# Mutating a nanobody against a Katanobacteria four-helix bundle

The starting design is a nanobody that sits against the helices of a four-helix bundle protein from Katanobacteria, using all three CDR loops and part of its framework. Every structure and binding effect described here is predicted by computation, and none is measured in a laboratory.

Target sequence: MLSRQDQLVERLTKFALDCANLLKSLSLTEQNKIYGKQLVRSSSSIGANYVEATVASSKKEFANCVNIARREAKESLYWLNLLRKVSNSTDFIDLVDESEQILRILSAMVKTSKLE

Starting nanobody: QVQLQESGGGLVQAGGSLRLSCAASGRTDSIRIMGWFRQAPGTEREFVAAIIWSLGSTYYADSVKGRFTISIDKAKNTVYLQMNSLKPEDTAVYYCAAVGPRGRLSGGAYWGQGTQVTVSS

Residues are numbered sequentially along each chain, without an antibody numbering scheme. The binder's F47, I52, Y59 and L105 gather around target I93. In CDR1, R32 forms a salt bridge with target D97, and I33 rests against the same aspartate. In CDR3, L105 and S106 hydrogen-bond to target D94, while binder R104 pairs with target D18 and lies near target K14.

Each design makes one mutation in the incumbent, the best binder so far, and is compared with it.

## Design 1: S54→R

With S54→R in CDR2, predicted affinity rises. The serine only grazes target E100, Q101 and R104. Arginine reaches far enough to form a salt bridge with E100 and lie against the target's R104, gains that apparently outweigh having two positive charges close together. R54 is carried forward.

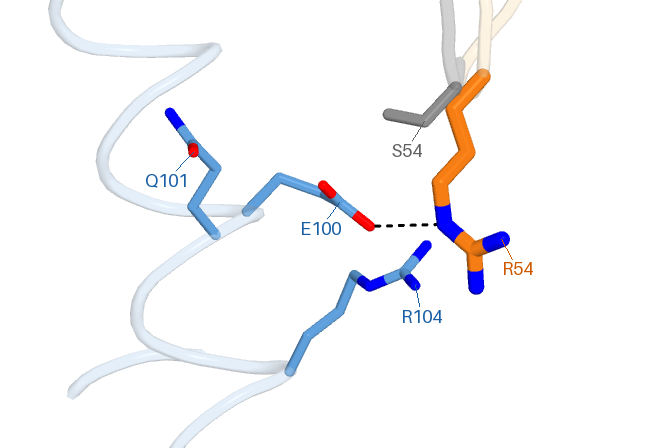
S54→R beside target E100, Q101 and R104, with the old side chain gray, the new one orange and target residues blue. Here and below, any dashes link polar atoms that lie close in one sampled model; the text counts only contacts that most of the models share.

## Design 2: Y59→W

Y59→W in CDR2 ranks worse than the incumbent. Tryptophan keeps the tyrosine's contacts with target R84 and I93 and adds V96. However, binder F37 and L105 lose target T90, and binder I52 loses target I93, although binder I33 picks it up. The larger ring seems to unsettle the surrounding packing, and Y59 stays.

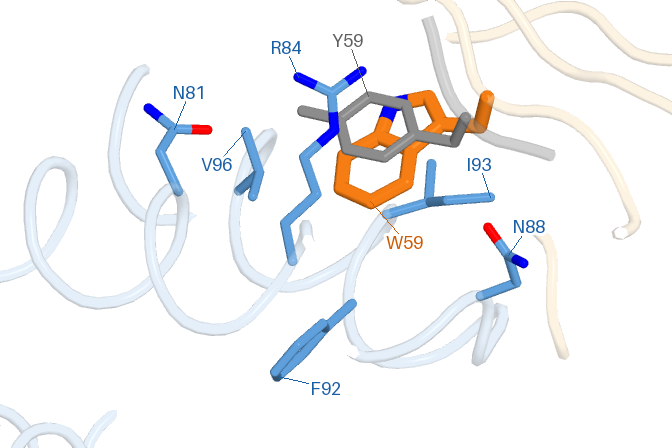
Y59→W among target R84, F92, I93 and V96.

## Design 3: I52→Y

I52→Y in CDR2 is predicted to be strongly deleterious and is dropped. Isoleucine fits against target I93, V96 and D97, whereas the tyrosine variant cannot be placed reliably on the target. A long, rigid side chain with a polar tip may not fit this central site.

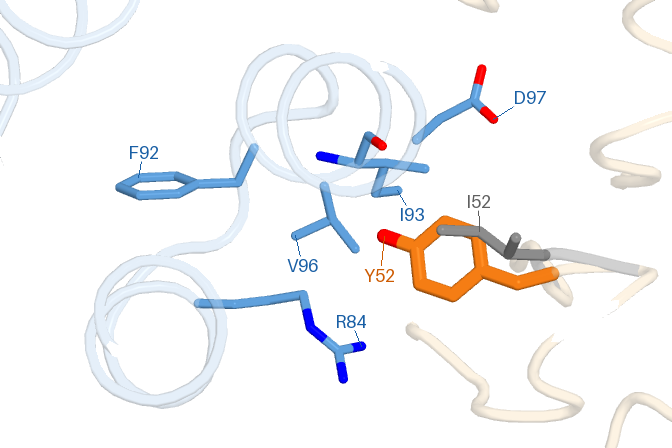
I52→Y near target I93, V96 and D97.

## Design 4: S57→W

The design with S57→W in CDR2 scores far above the incumbent and replaces it. Serine scarcely reaches target R84, but tryptophan covers target L77, N81 and V96. Binder L55 also gains target L77, while binder I52 loses target D97. The likely benefit is burial of hydrophobic surface that serine leaves open.

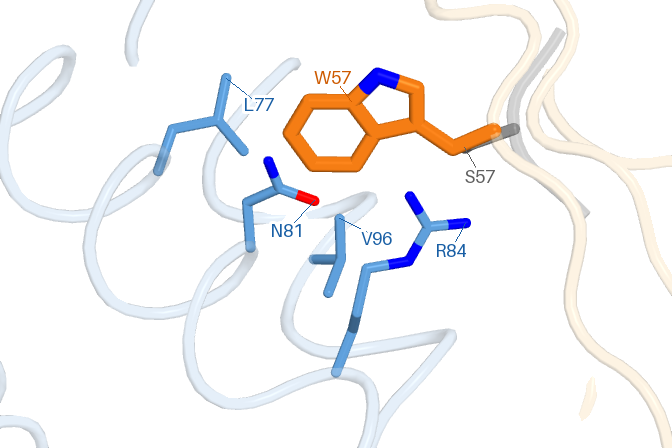
S57→W with target L77, N81, R84 and V96.

## Design 5: T58→D

T58→D in CDR2 is predicted to be neutral, so T58 remains. The threonine's backbone hydrogen-bonds to target R84, and aspartate makes no lasting target contact. That bond appears to matter little, and placing an acid near an arginine does not guarantee a salt bridge.

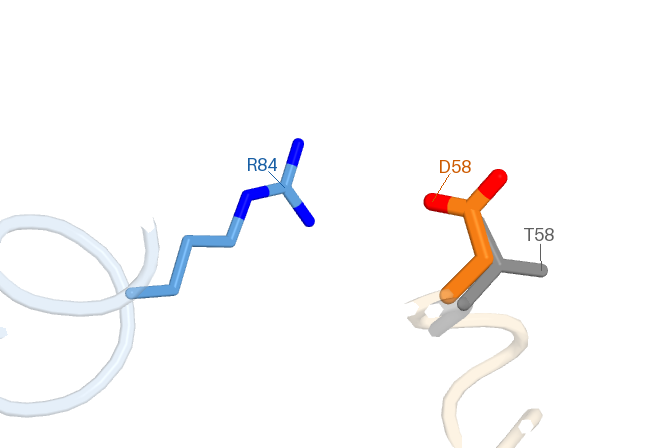
T58→D next to target R84.

## Design 6: S106→E

After S106→E in CDR3, predicted affinity falls sharply. Serine hydrogen-bonds to target D94 through both backbone and side chain. Glutamate keeps the backbone bond but turns its side chain to target T90, close to target D91, and binder F37 loses T90. Charge repulsion and the lost hydroxyl bond probably both contribute. S106 is retained.

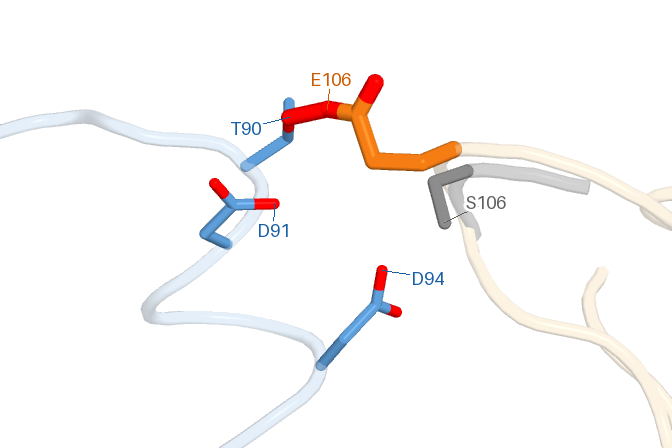
S106→E alongside target T90, D91 and D94.

## Design 7: I33→L

I33→L in CDR1 scores below the incumbent and is set aside. Either isomer touches target D97. With leucine, binder I52 loses target I93, while binder W57 and Y59 gain target R84. The changed branching may disturb packing at the center of the interface.

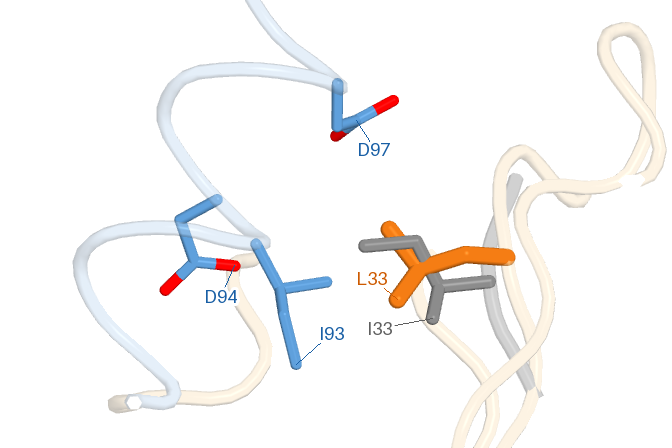
I33→L with target I93, D94 and D97.

## Design 8: R104→K

R104→K in the binder's CDR3 ranks about level, leaving the incumbent in place. Like arginine, lysine leans on target D94 and holds a positive charge near target K14. The guanidinium group itself therefore seems dispensable.

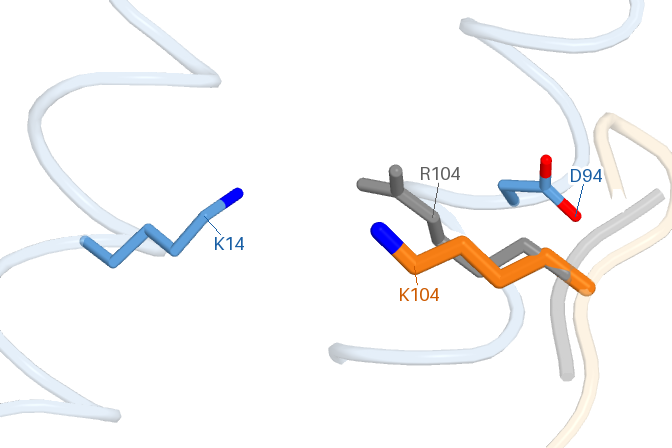
Binder R104→K near target K14 and D94.

## Design 9: Y59→R

Y59→R ranks far worse and is discarded. In the incumbent, tyrosine lies against target F92 and I93. Arginine keeps only I93, the nanobody shifts, and binder Y60 loses its backbone hydrogen bond to target N88. A flexible, charged chain is probably a poor substitute for a ring on this hydrophobic patch.

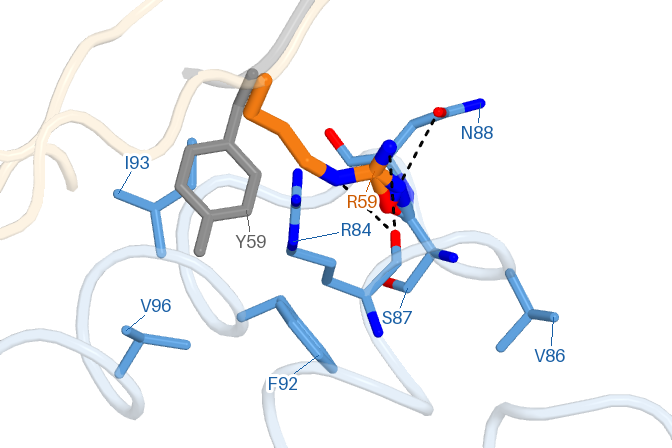
Y59→R among target R84, N88, F92 and I93.

## Design 10: R104→H

Binder R104→H is predicted to be deleterious, so arginine stays. Histidine still touches target D94 and removes the like-charge pairing with target K14, while binder W57 and Y59 gain target R84. These contacts do not explain the decline.

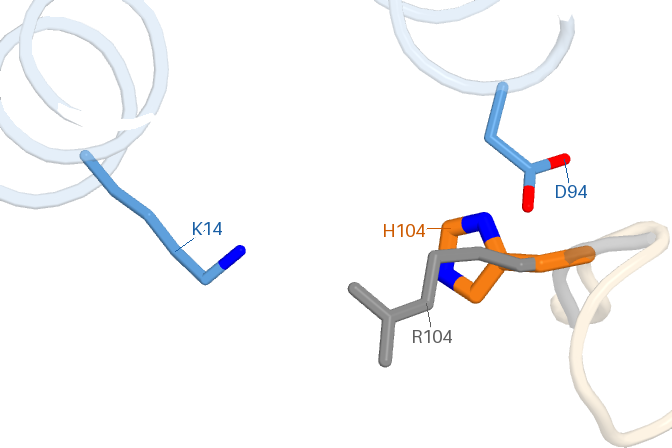
Binder R104→H beside target K14 and D94.

## Design 11: I52→L

With I52→L, predicted affinity is essentially unchanged, and I52 is kept. Isoleucine touches target I93 and V96, and leucine only V96. The site seems to tolerate another aliphatic side chain of the same size.

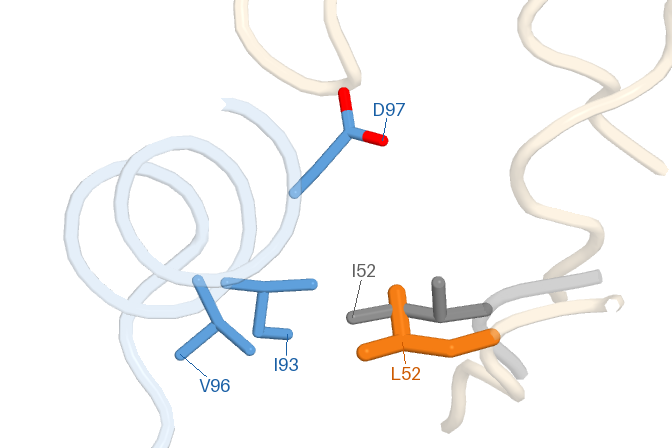
I52→L with target I93, V96 and D97.

## Design 12: Y59→W

Y59→W, now made in a binder carrying W57, ranks better and gives the new incumbent. Tyrosine touches target F92 and I93. Tryptophan keeps these, extends to target R84, N88 and V96, and hydrogen-bonds to the backbone of target R84 and S87. Binder I52 regains target D97, and binder W57 gains R84.

The same mutation ranks worse in design 2, and the two backgrounds differ only at position 57. W57 may settle CDR2 so that the second tryptophan fits without disrupting nearby packing. A mutation's value can depend on its neighbors.

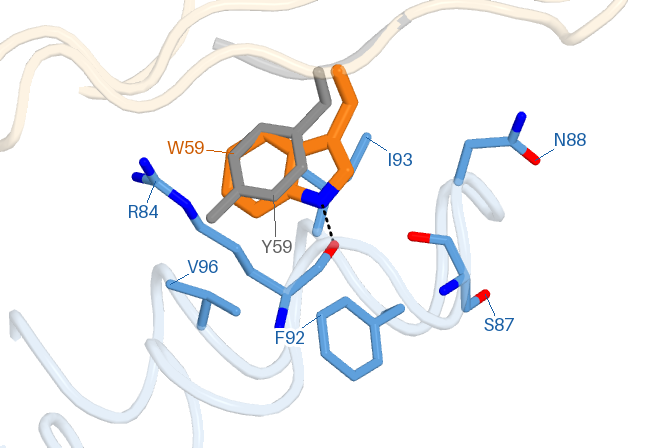
Y59→W among target R84, S87, N88, F92, I93 and V96.

## Design 13: L105→I

Predicted affinity falls with L105→I in CDR3. Isoleucine preserves the contact with target I93 and the backbone bond to target D94, but loses target T90, as does binder F37. Farther away, binder L55 loses target L77 and binder W59 its bond to target S87, though binder R54 and T58 gain contacts. Leucine's shape seems better suited to spanning T90 and I93, and it stays.

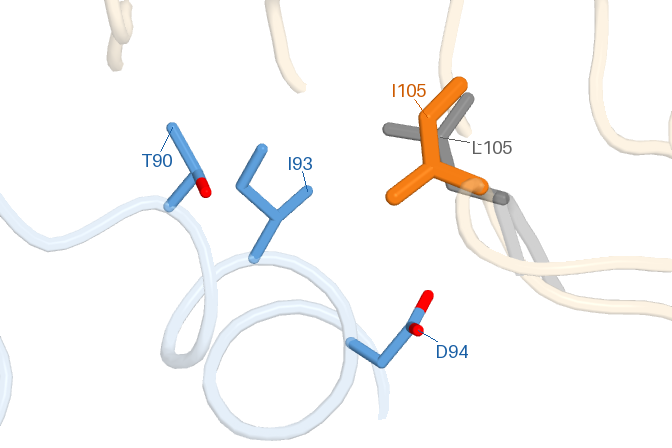
L105→I near target T90, I93 and D94.

## Design 14: W57→D

W57→D scores far below the incumbent and is rejected. Aspartate trades the ring's packing against target L77, N81, R84 and V96 for a salt bridge with R84. Binder L55 also loses target L77, and binder W59 its bond to the R84 backbone. Together with design 4, this suggests that covering the surface matters more here than pairing charges.

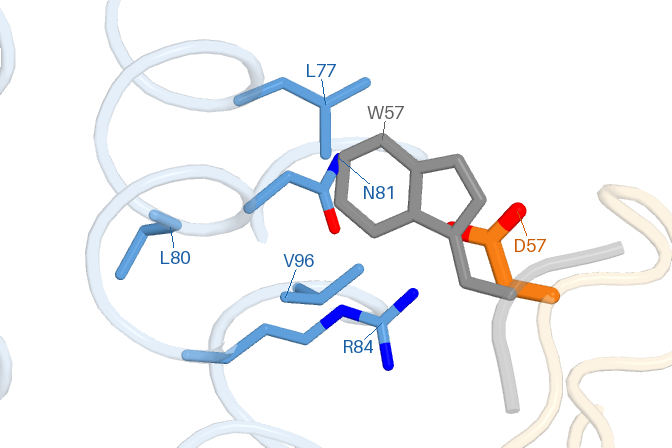
W57→D with target L77, N81, R84 and V96.

## Design 15: I52→F

The I52→F design ranks worse, so isoleucine remains. Both side chains touch target I93, V96 and D97, and binder T58 gains a backbone bond to target R84, so the contacts show no obvious cause. The tyrosine and leucine results support the idea that aromatic bulk fits poorly here.

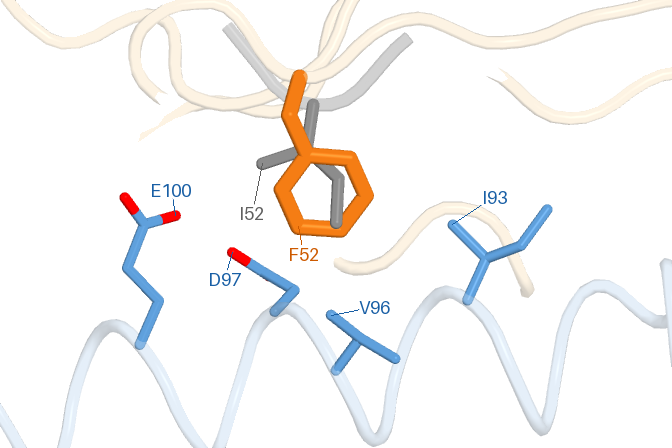
I52→F beside target I93, V96, D97 and E100.

## Design 16: R104→N

Binder R104→N scores on a par with the incumbent and is not adopted. Asparagine keeps the contact with target D94 without putting a positive charge near target K14. Since lysine is also neutral and histidine ranks worse, charge alone does not appear to govern this position.

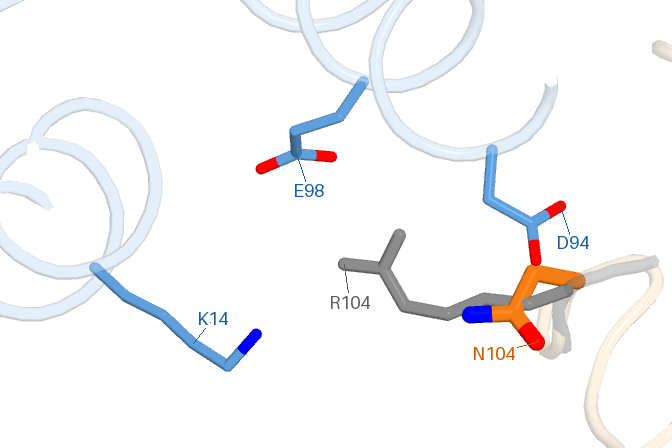
Binder R104→N with target K14, D94 and E98.

## Design 17: L105→R

For L105→R, predicted affinity falls steeply, and L105 stays. Leucine covers target T90 and I93 while its backbone bonds to target D94. The arginine variant has no dependable bound arrangement, so its contacts cannot be read. Burying a charge in the leucine's place is a plausible cause.

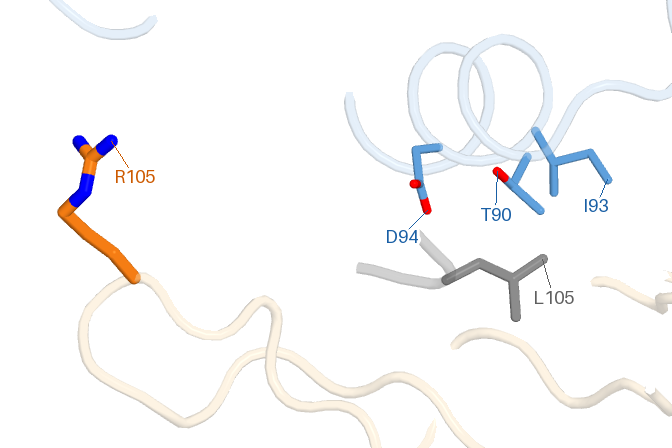
L105→R laid onto the incumbent's pose, with target T90, I93 and D94.

## Design 18: W59→S

W59→S is predicted to be highly deleterious and is not kept. Serine touches only target I93, giving up target R84, N88, F92 and V96 along with the hydrogen bonds to the target backbone. Binder I52 also loses target D97. As with arginine, the result points to a need for an aromatic ring.

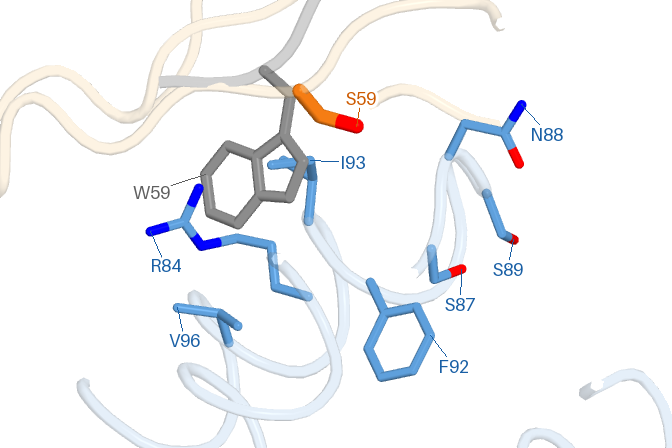
W59→S among target R84, S87, N88, F92, I93 and V96.

## S54→R, S57→W and Y59→W together

The best binder is design 12, which carries these three CDR2 mutations. It ranks far better than the start, and its interface is predicted with confidence.

Final nanobody: QVQLQESGGGLVQAGGSLRLSCAASGRTDSIRIMGWFRQAPGTEREFVAAIIWRLGWTWYADSVKGRFTISIDKAKNTVYLQMNSLKPEDTAVYYCAAVGPRGRLSGGAYWGQGTQVTVSS

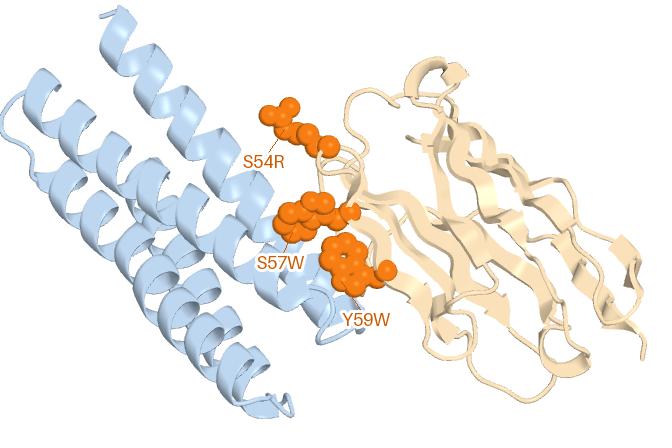
The final complex, with the target pale blue, the binder pale orange and the mutated side chains R54, W57 and W59 as orange spheres.

## What this target wants from a binder

The predictions favor broad aromatic coverage of target L77, F92, I93 and V96. On the binder, that means tryptophan at 57 and a ring at 59, where tryptophan beats tyrosine once W57 is present. Arginine at binder position 54 adds a salt bridge to target E100.

Around target T90, I93 and D97, the predictions favor closely fitted aliphatic side chains on the binder: isoleucine at 33, isoleucine or leucine at 52, and leucine at 105. Binder S106 supplies a small hydrogen-bond donor for target D94. Binder position 104 is more permissive, accepting arginine, lysine or asparagine, though histidine ranks worse.

The binder substitutions to avoid, by these predictions, are aromatic rings at 52, small or charged residues at 57 and 59, isoleucine or arginine at 105, and glutamate at 106 beside the target's acidic D91 and D94.